# Mutating a minibinder against a TonB C-terminal domain protein

The target is a TonB C-terminal domain-containing protein from Chitinophagaceae, and the sequence used may represent just one domain. The binding site comprises an exposed β-strand near its C-terminus, a neighbouring strand, and adjoining helices and loops. The 92-residue binder lays its first strand alongside the exposed one, with two helices adding contacts.

Target sequence: MKTFLLSILLLGCLSQVSAQNLSVPAEFPGGENAWSHYLDTSFNRQLIISQSTKKDIERFGRTQRVQYSFGIMQDGSIGIITIEGQVSQSIRNEINRVLRTAPKWTPATVNGSPVVYRKKQVSIFTLE

Starting binder: DGLPRRIVIAHGNLDEDDISEAAWPELLVAFNVLVLLLERGVDPEEAAEAAVKALEERVRDNPEISEEKAERLKEALRRVGERYAAERRAAQ

Backbone model:
Amino acid sequence: MKTFLLSILLLGCLSQVSAQNLSVPAEFPGGENAWSHYLDTSFNRQLIISQSTKKDIERFGRTQRVQYSFGIMQDGSIGIITIEGQVSQSIRNEINRVLRTAPKWTPATVNGSPVVYRKKQVSIFTLE
Amino acid sequence: DGLPRRIVIAHGNLDEDDISEAAWPELLVAFNVLVLLLERGVDPEEAAEAAVKALEERVRDNPEISEEKAERLKEALRRVGERYAAERRAAQ
């Protein structure tokens, strides 16, 4: 029953989209699992730890939440990076580096034509 | 305690095709609950469930967020808690 209802909802969604208005989001090489793995493995943890001061911890806390967004351009490169949150400069620097050193993304398309896509991300850093 | 000796990192995997303008602020409120509880030493998966409950309350008051989108956001919060717990165990 639920599988049948889900299929009905999917068909209804497709009926609202014409073949001329197909949007495909930007994709990291290897998909979302590869993106998650890239984030998990690319931060220089020792650098962040070594640059953490008592003043940073007092100011930003041991657990620092950061929200950030970045443009994925028509050629798959990273455009403007916006970082929001009360986070240390070392964490900010690392977010910039990790995003800028990423392999090229597959750009988003609208009816096959590349468009700029803005991806949002939230990360939590806990210094223990 | 003194200066940190390790770091635990967890990423909110919010790759929904359409994180609408209406959904993003509600999710950020829930992440603030999660962060607050983690700072107080609450178990990460318990902290994530509290954040899910906060999101449920926010979504109930926001008609622009569909039930389907709300469920996907709750799943994402749970995944962050699970990931944080796993990262903490691996760092030990």
């Amino acid at each position: 029953m639920k599988t049948f209802l889900l299929s009905i909802l999917l068909l209804g969604c497709l009926s609202q989209v014409s073949a001329q208005n197909l949007s495909v989001p930007a994709e990291f090489p290897g998909g979302e699992n590869a993106w998650s793995h890239y984030l998990d493995t690319s931060f220089n943890r020792q650098l962040i730890i070594s640059q953490s001061t008592k003043k940073d911890i007092e100011r930003f806390g041991r657990t620092q939440r950061v929200q950030y967004s970045f443009g994925i351009m028509q050629d798959g490169s990273i455009g403007i990076i916006t970082i929001e949150g009360q986070v240390s400069q070392s964490i900010r620097n690392e977010i910039n580096r990790v995003l800028r050193t990423a392999p090229k993304w597959t750009p988003a398309t609208v009816n096959g034509s590349p468009v700029v896509y803005r991806k949002k991300q939230v990360s939590i850093f806990t210094l223990e | 305690d003194g200066l940190p000796r390790r770091i635990v990192i967890a990423h909110g995997n919010l790759d929904e095709d359409d994180i609408s303008e209406a959904a993003w602020p509600e999710l950020l409120v829930a992440f603030n609950v999660l962060v607050l509880l983690l700072e107080r030493g609450v178990d990460p998966e318990e902290a994530a469930e509290a954040a899910v409950k906060a999101l449920e309350e926010r979504v109930r008051d926001n008609p622009e967020i569909s039930e389907e989108k709300a469920e996907r956001l709750k799943e994402a919060l749970r995944r962050v808690g699970e990931r944080y717990a796993a990262e903490r165990r691996a760092a030990q």

Every structure and every effect on binding described here comes from computation, not experiment. All mutations are in the binder, and each mutant is built from and compared with the best design so far.

## 1. G12V

In the presence of G12V, predicted binding appears enhanced. This strand position keeps its backbone hydrogen bonds to target Q121 and V122, while contacts along the binder's helices rearrange. Valine favours strand geometry more than glycine does, so it may steady the pairing. G12V is carried forward.

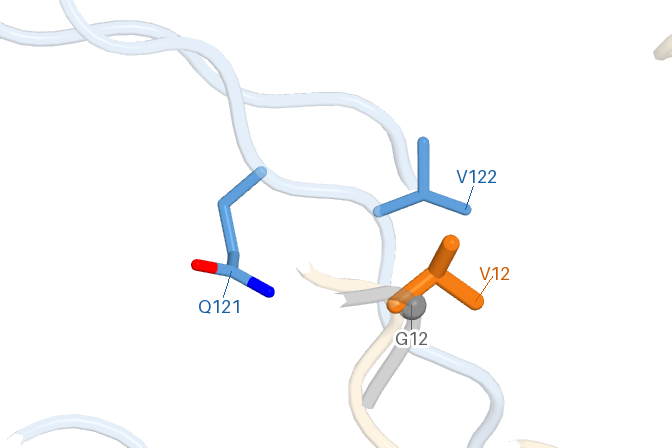
G12V beside target Q121 and V122, with the old side chain gray, the new one orange and target residues blue. Throughout, dashed lines are the polar contacts of just the one model drawn; the description keeps to bonds found in a majority of the models.

## 2. E16R

Here E16R is examined. Predicted binding is essentially unaffected. The loop glutamate rests against target K120, whereas arginine meets target Y117. One contact seems to substitute for the other, and E16 stays.

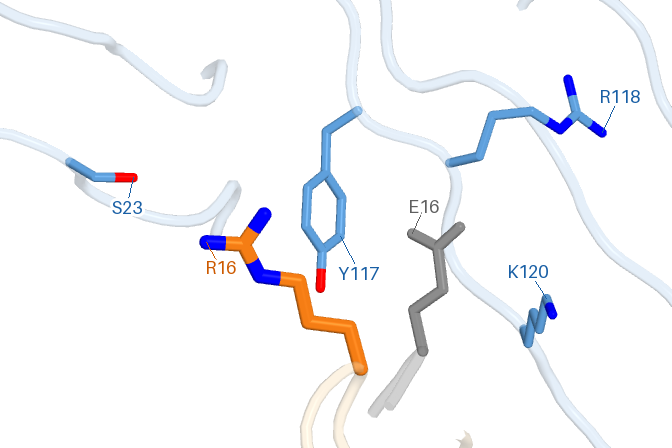
E16R with target S23, Y117, R118 and K120.

## 3. G2D

Modelled binding after G2D is on par with that of the best design so far. Both residues hydrogen-bond to target R62 through the loop backbone, and the added charge forms no salt bridge. Glycine is retained.

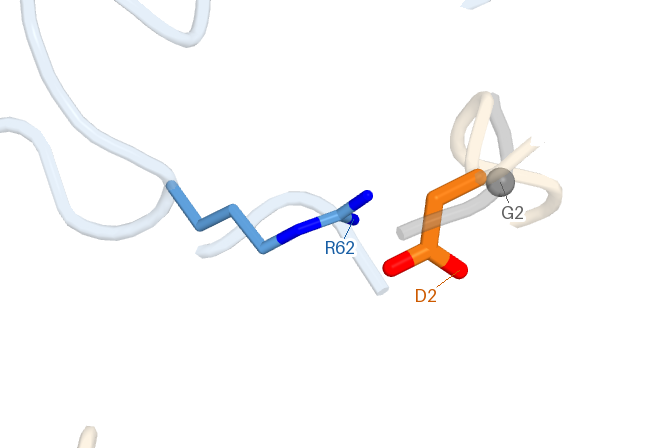
G2D beside target R62.

## 4. H11R

In the presence of H11R, computed binding appears unaffected. The strand histidine touches target L39, D40 and F43 and hydrogen-bonds to target S123. Arginine gives up F43 and that bond, but forms a salt bridge with target D40 and a hydrogen bond to the target S36 backbone. The exchanges apparently balance, and H11 stays.

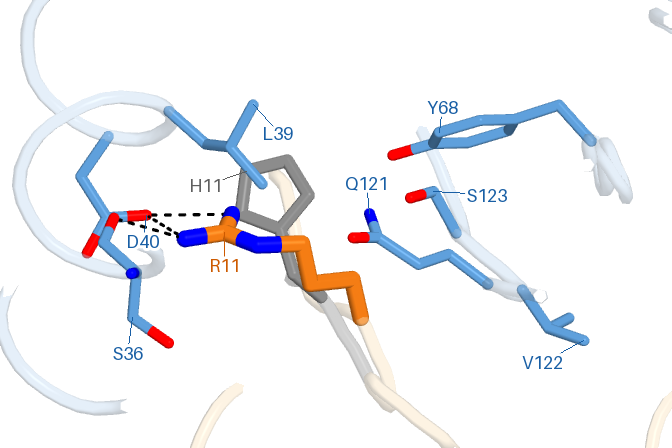
H11R among target S36, L39, D40 and S123.

## 5. N32S

N32S, in the first helix, leaves predicted binding about the same. Serine, like asparagine, hydrogen-bonds to target R65, so either neutral polar group seems adequate. The mutation is not kept.

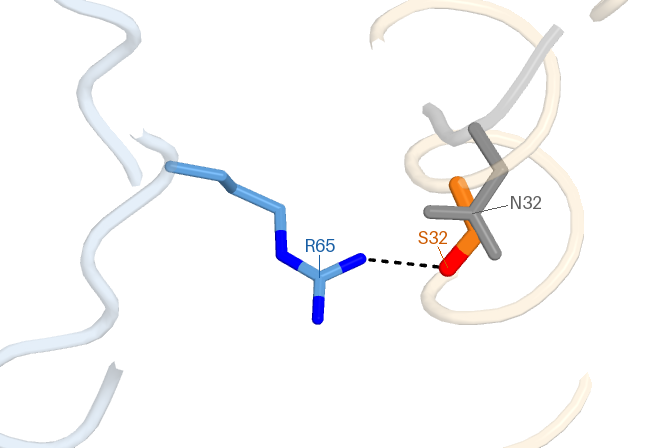
N32S beside target R65.

## 6. W24Y

Binding after W24Y is predicted to be worse than that of the best design so far. Tryptophan, in the first helix, lies against target Q67 and V122. Tyrosine adds a hydrogen bond to Q67 but no longer reaches V122, suggesting that the larger ring's nonpolar coverage is worth more. W24 stays.

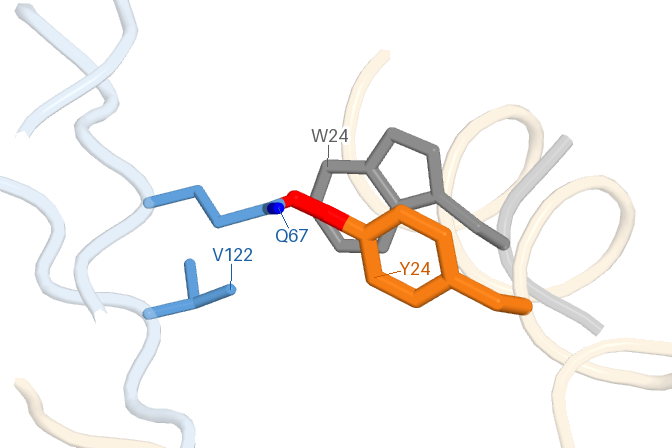
W24Y with target Q67 and V122.

## 7. V12K and F31L

In the presence of V12K and F31L, predicted binding appears greatly diminished, and the binder cannot be placed reliably. Previously, V12 pairs with the target strand, and helical F31 covers target R65, V122 and I124. Adding charge near this nonpolar patch or removing the ring could each be costly, but their effects cannot be separated. Both are discarded.

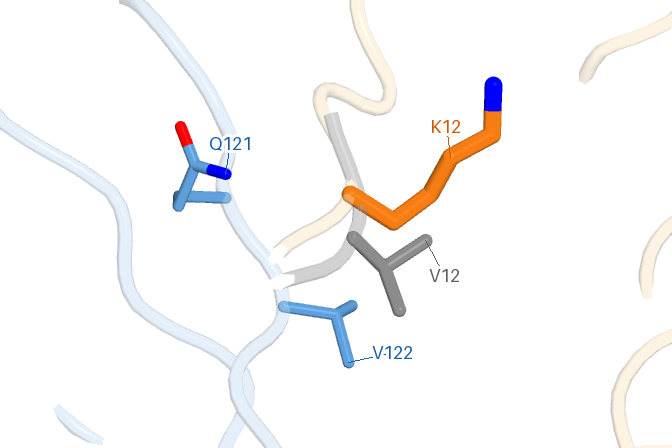
V12K with target Q121 and V122.

## 8. N32D

Here N32D is examined. Predicted binding is enhanced. The hydrogen bond to target R65 becomes a salt bridge, and binder L28 regains a contact with target Q67. Since neutral serine brings no benefit, the negative charge is the likely advantage. N32D joins G12V.

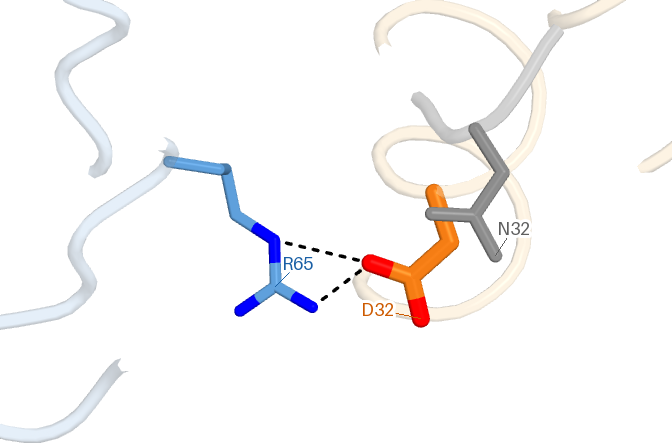
N32D beside target R65.

## 9. A10Q and V12A

Modelled binding after A10Q and V12A is worse than that of the best design so far. Both strand positions keep their backbone hydrogen bonds, but A12 lacks valine's side-chain contact with target V122, and binder Y84 leaves target I124. Poorer packing is a plausible cause, though neither mutation can be blamed alone. Neither is kept.

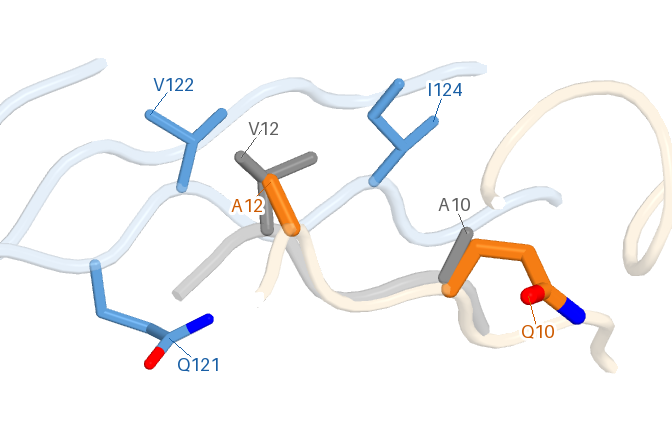
A10Q and V12A opposite target Q121, V122 and I124.

## 10. F31W

In the presence of F31W, computed binding appears diminished. Tryptophan touches the same target residues as phenylalanine, R65, V122 and I124. However, binder H11 and V12 lose hydrogen bonds to target L39 and Q121, respectively, so the bulkier ring may nudge the strand aside. F31 stays.

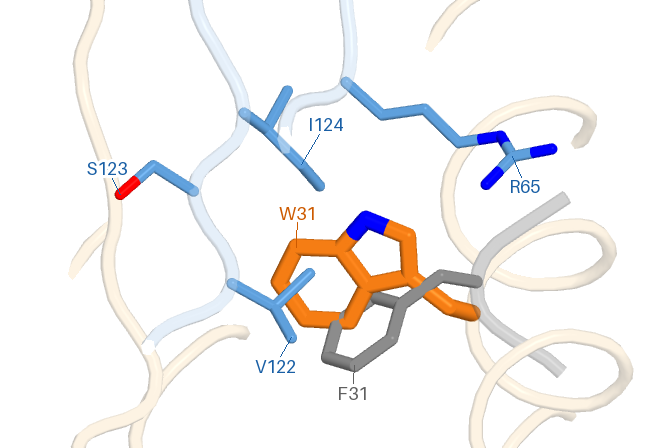
F31W against target R65, V122, S123 and I124.

## 11. P4N

P4N has no appreciable effect on predicted binding. The loop proline nestles among target S52, I57 and L127, whereas asparagine hydrogen-bonds to target R62. The polar contact may offset the lost packing, and proline is retained.

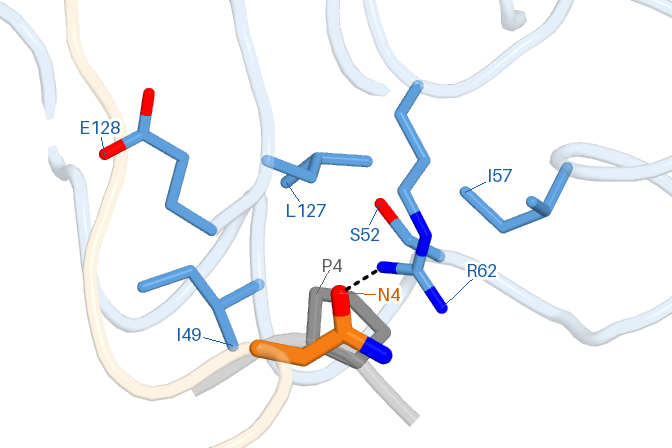
P4N among target S52, I57, R62 and L127.

## 12. F31H

Binding after F31H is predicted to be far worse than that of the best design so far. Histidine keeps the contact with target I124 but loses R65 and V122. Together with the tryptophan result, this suggests a space suited to a nonpolar ring of phenylalanine's size. F31 stays.

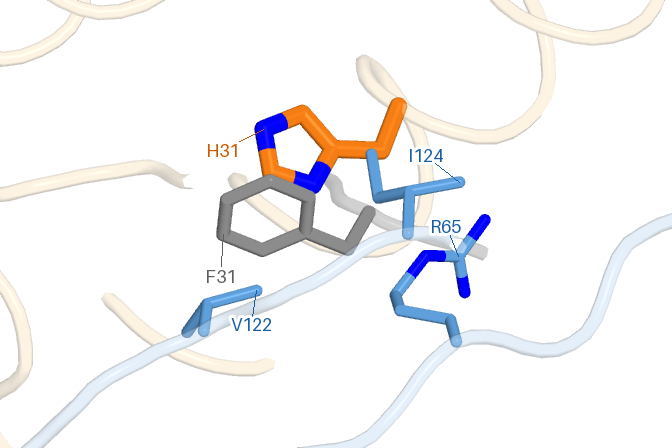
F31H with target R65, V122 and I124.

## 13. G2N

In the presence of G2N, predicted binding appears enhanced. The backbone hydrogen bond to target R62 is unchanged, so the contacts do not explain why asparagine helps where aspartate does not. G2N is carried forward.

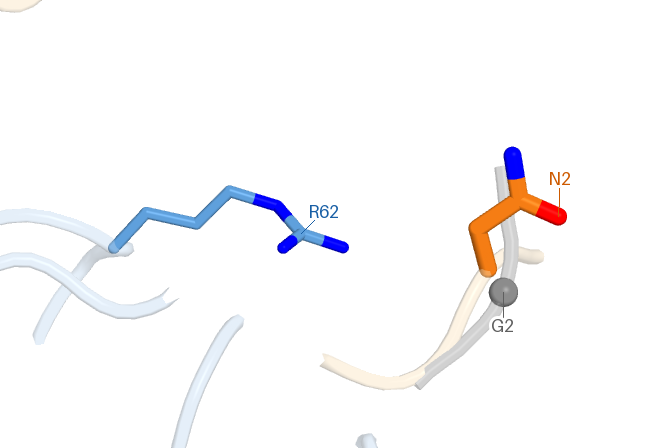
G2N beside target R62.

## 14. D15N and E39M

Here D15N and E39M are examined together. Predicted binding is greatly diminished. Loop residue D15 sits near the like-charged target E32 but forms a salt bridge with target K119, whereas asparagine finds no lasting partner. In the first helix, methionine still touches target T63 but loses glutamate's hydrogen bond to its backbone. Either loss could matter, and both mutations are discarded.

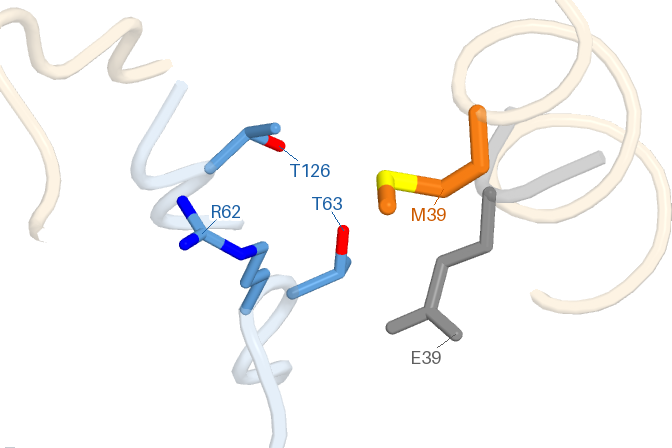
E39M near target R62, T63 and T126.

## 15. H11A

Modelled binding after H11A is far worse than that of the best design so far, and no dependable arrangement of the complex emerges. Histidine hydrogen-bonds to target S123 and the target L39 backbone while touching target D40 and F43. Alanine may be too short to anchor this pose, which the longer arginine can support. H11 stays.

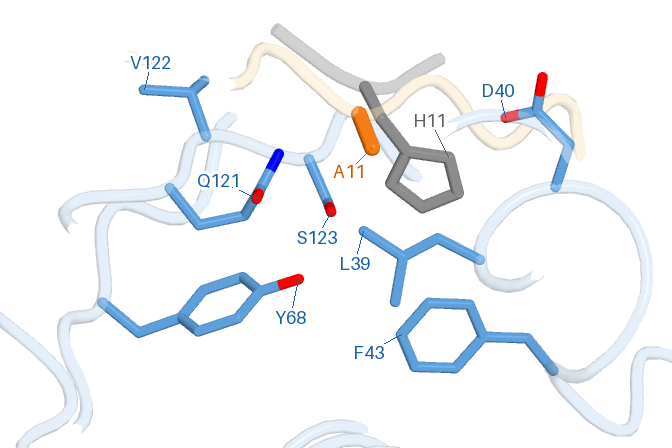
H11A among target L39, D40, F43 and S123.

## 16. H11A and V35A

In the presence of both H11A and V35A, predicted binding appears enhanced. The binder shifts on the target. A11 touches target L39 and hydrogen-bonds through its backbone to target D40, while helix position 35 moves from target T63 to T126 and E128. Binder D17 gains contact with target Q67, although binder R6 loses its salt bridge to target E128.

Compared with the preceding mutant, V35A rescues a design carrying A11, perhaps because two small side chains permit a different fit. Its effect alone is untested. Both mutations are carried forward.

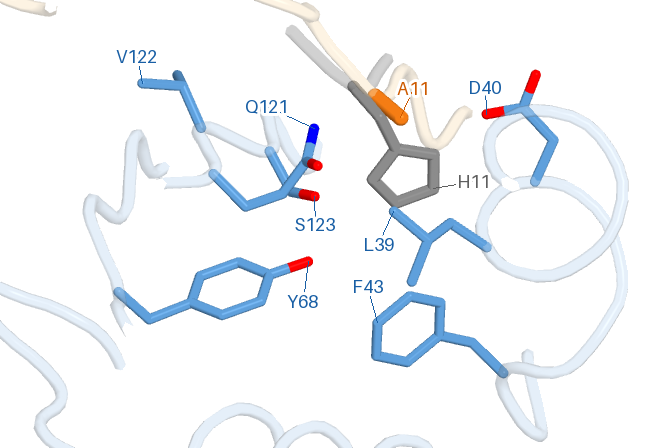
H11A in the double mutant, with target L39, D40, F43 and S123.

## 17. A10G

A10G greatly diminishes predicted binding. The backbone pairing with target I124 survives, but the pose shifts and binder A11 loses target L39 and D40. Glycine's flexibility probably loosens the strand, consistent with the benefit of replacing glycine at position 12. A10 stays.

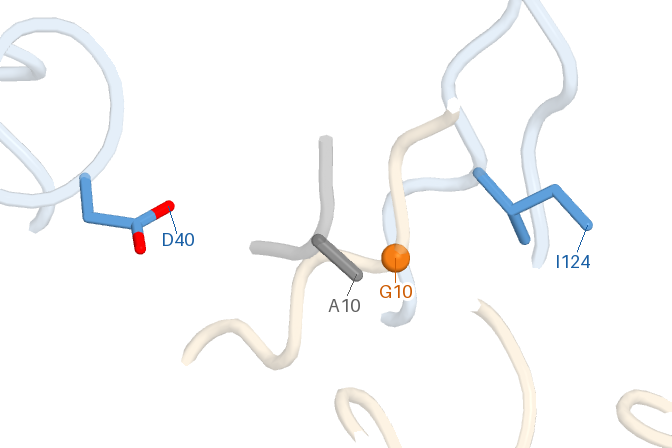
A10G with target D40 and I124.

## 18. D17I

Binding after D17I is predicted to be worse than that of the best design so far. The loop aspartate forms a salt bridge with target R65 and touches target Q67 and V122. Isoleucine makes no persistent contact, and the binder moves, suggesting that the charge helps hold it in place. D17 stays.

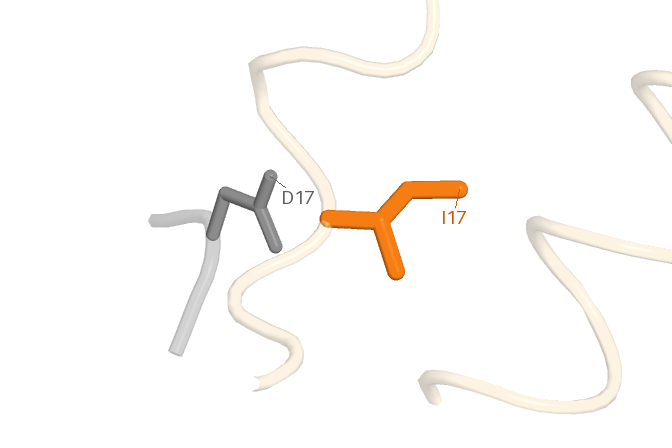
D17I, with the previous binder laid onto the new pose.

## The resulting design

The overall best is mutant 16, which carries G2N, H11A, G12V, N32D and V35A. Its predicted binding is far better than that of the starting design, and its interface is modelled with confidence.

Final binder: DNLPRRIVIAAVNLDEDDISEAAWPELLVAFDVLALLLERGVDPEEAAEAAVKALEERVRDNPEISEEKAERLKEALRRVGERYAAERRAAQ

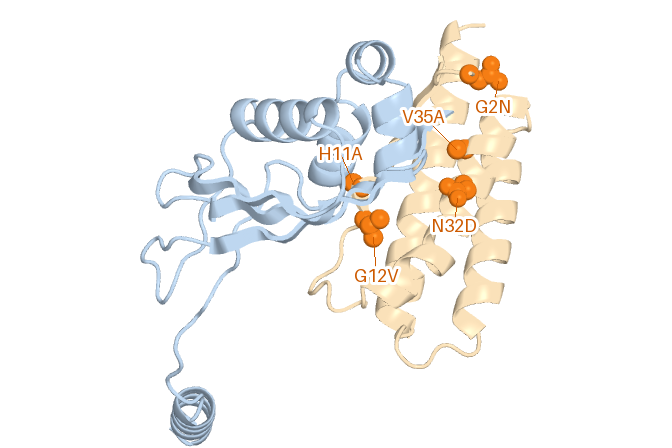
The final complex, with the target pale blue, the binder pale orange and side chains that differ from the start as orange spheres.

## What the target wants from a binder

The predictions favour a firm binder strand, residues 5 to 12, paired with target Q121 to E128. They prefer valine at binder position 12 and alanine at 10, and disfavour glycine at both. Binder I7 and I9, never varied, supply nonpolar side chains against target F125 and its neighbours.

In the binder's first helix, the preferred residues are tryptophan at 24 and phenylalanine at 31, the latter covering target I124. Tyrosine at 24 and tryptophan or histidine at 31 are best avoided.

Acidic side chains are favoured near target R65. Binder D32 first supplies that salt bridge, but in the final pose it hydrogen-bonds to target T63, and binder D17 and E21 pair with the arginine. Neutralising binder D15 and E39 together is also disfavoured, while asparagine is preferred at binder position 2 for reasons the contacts do not show.

Finally, the predictions favour alanine at binder position 11 when position 35 is also alanine. With valine at 35, position 11 appears to need a longer polar side chain, so these positions are best chosen together.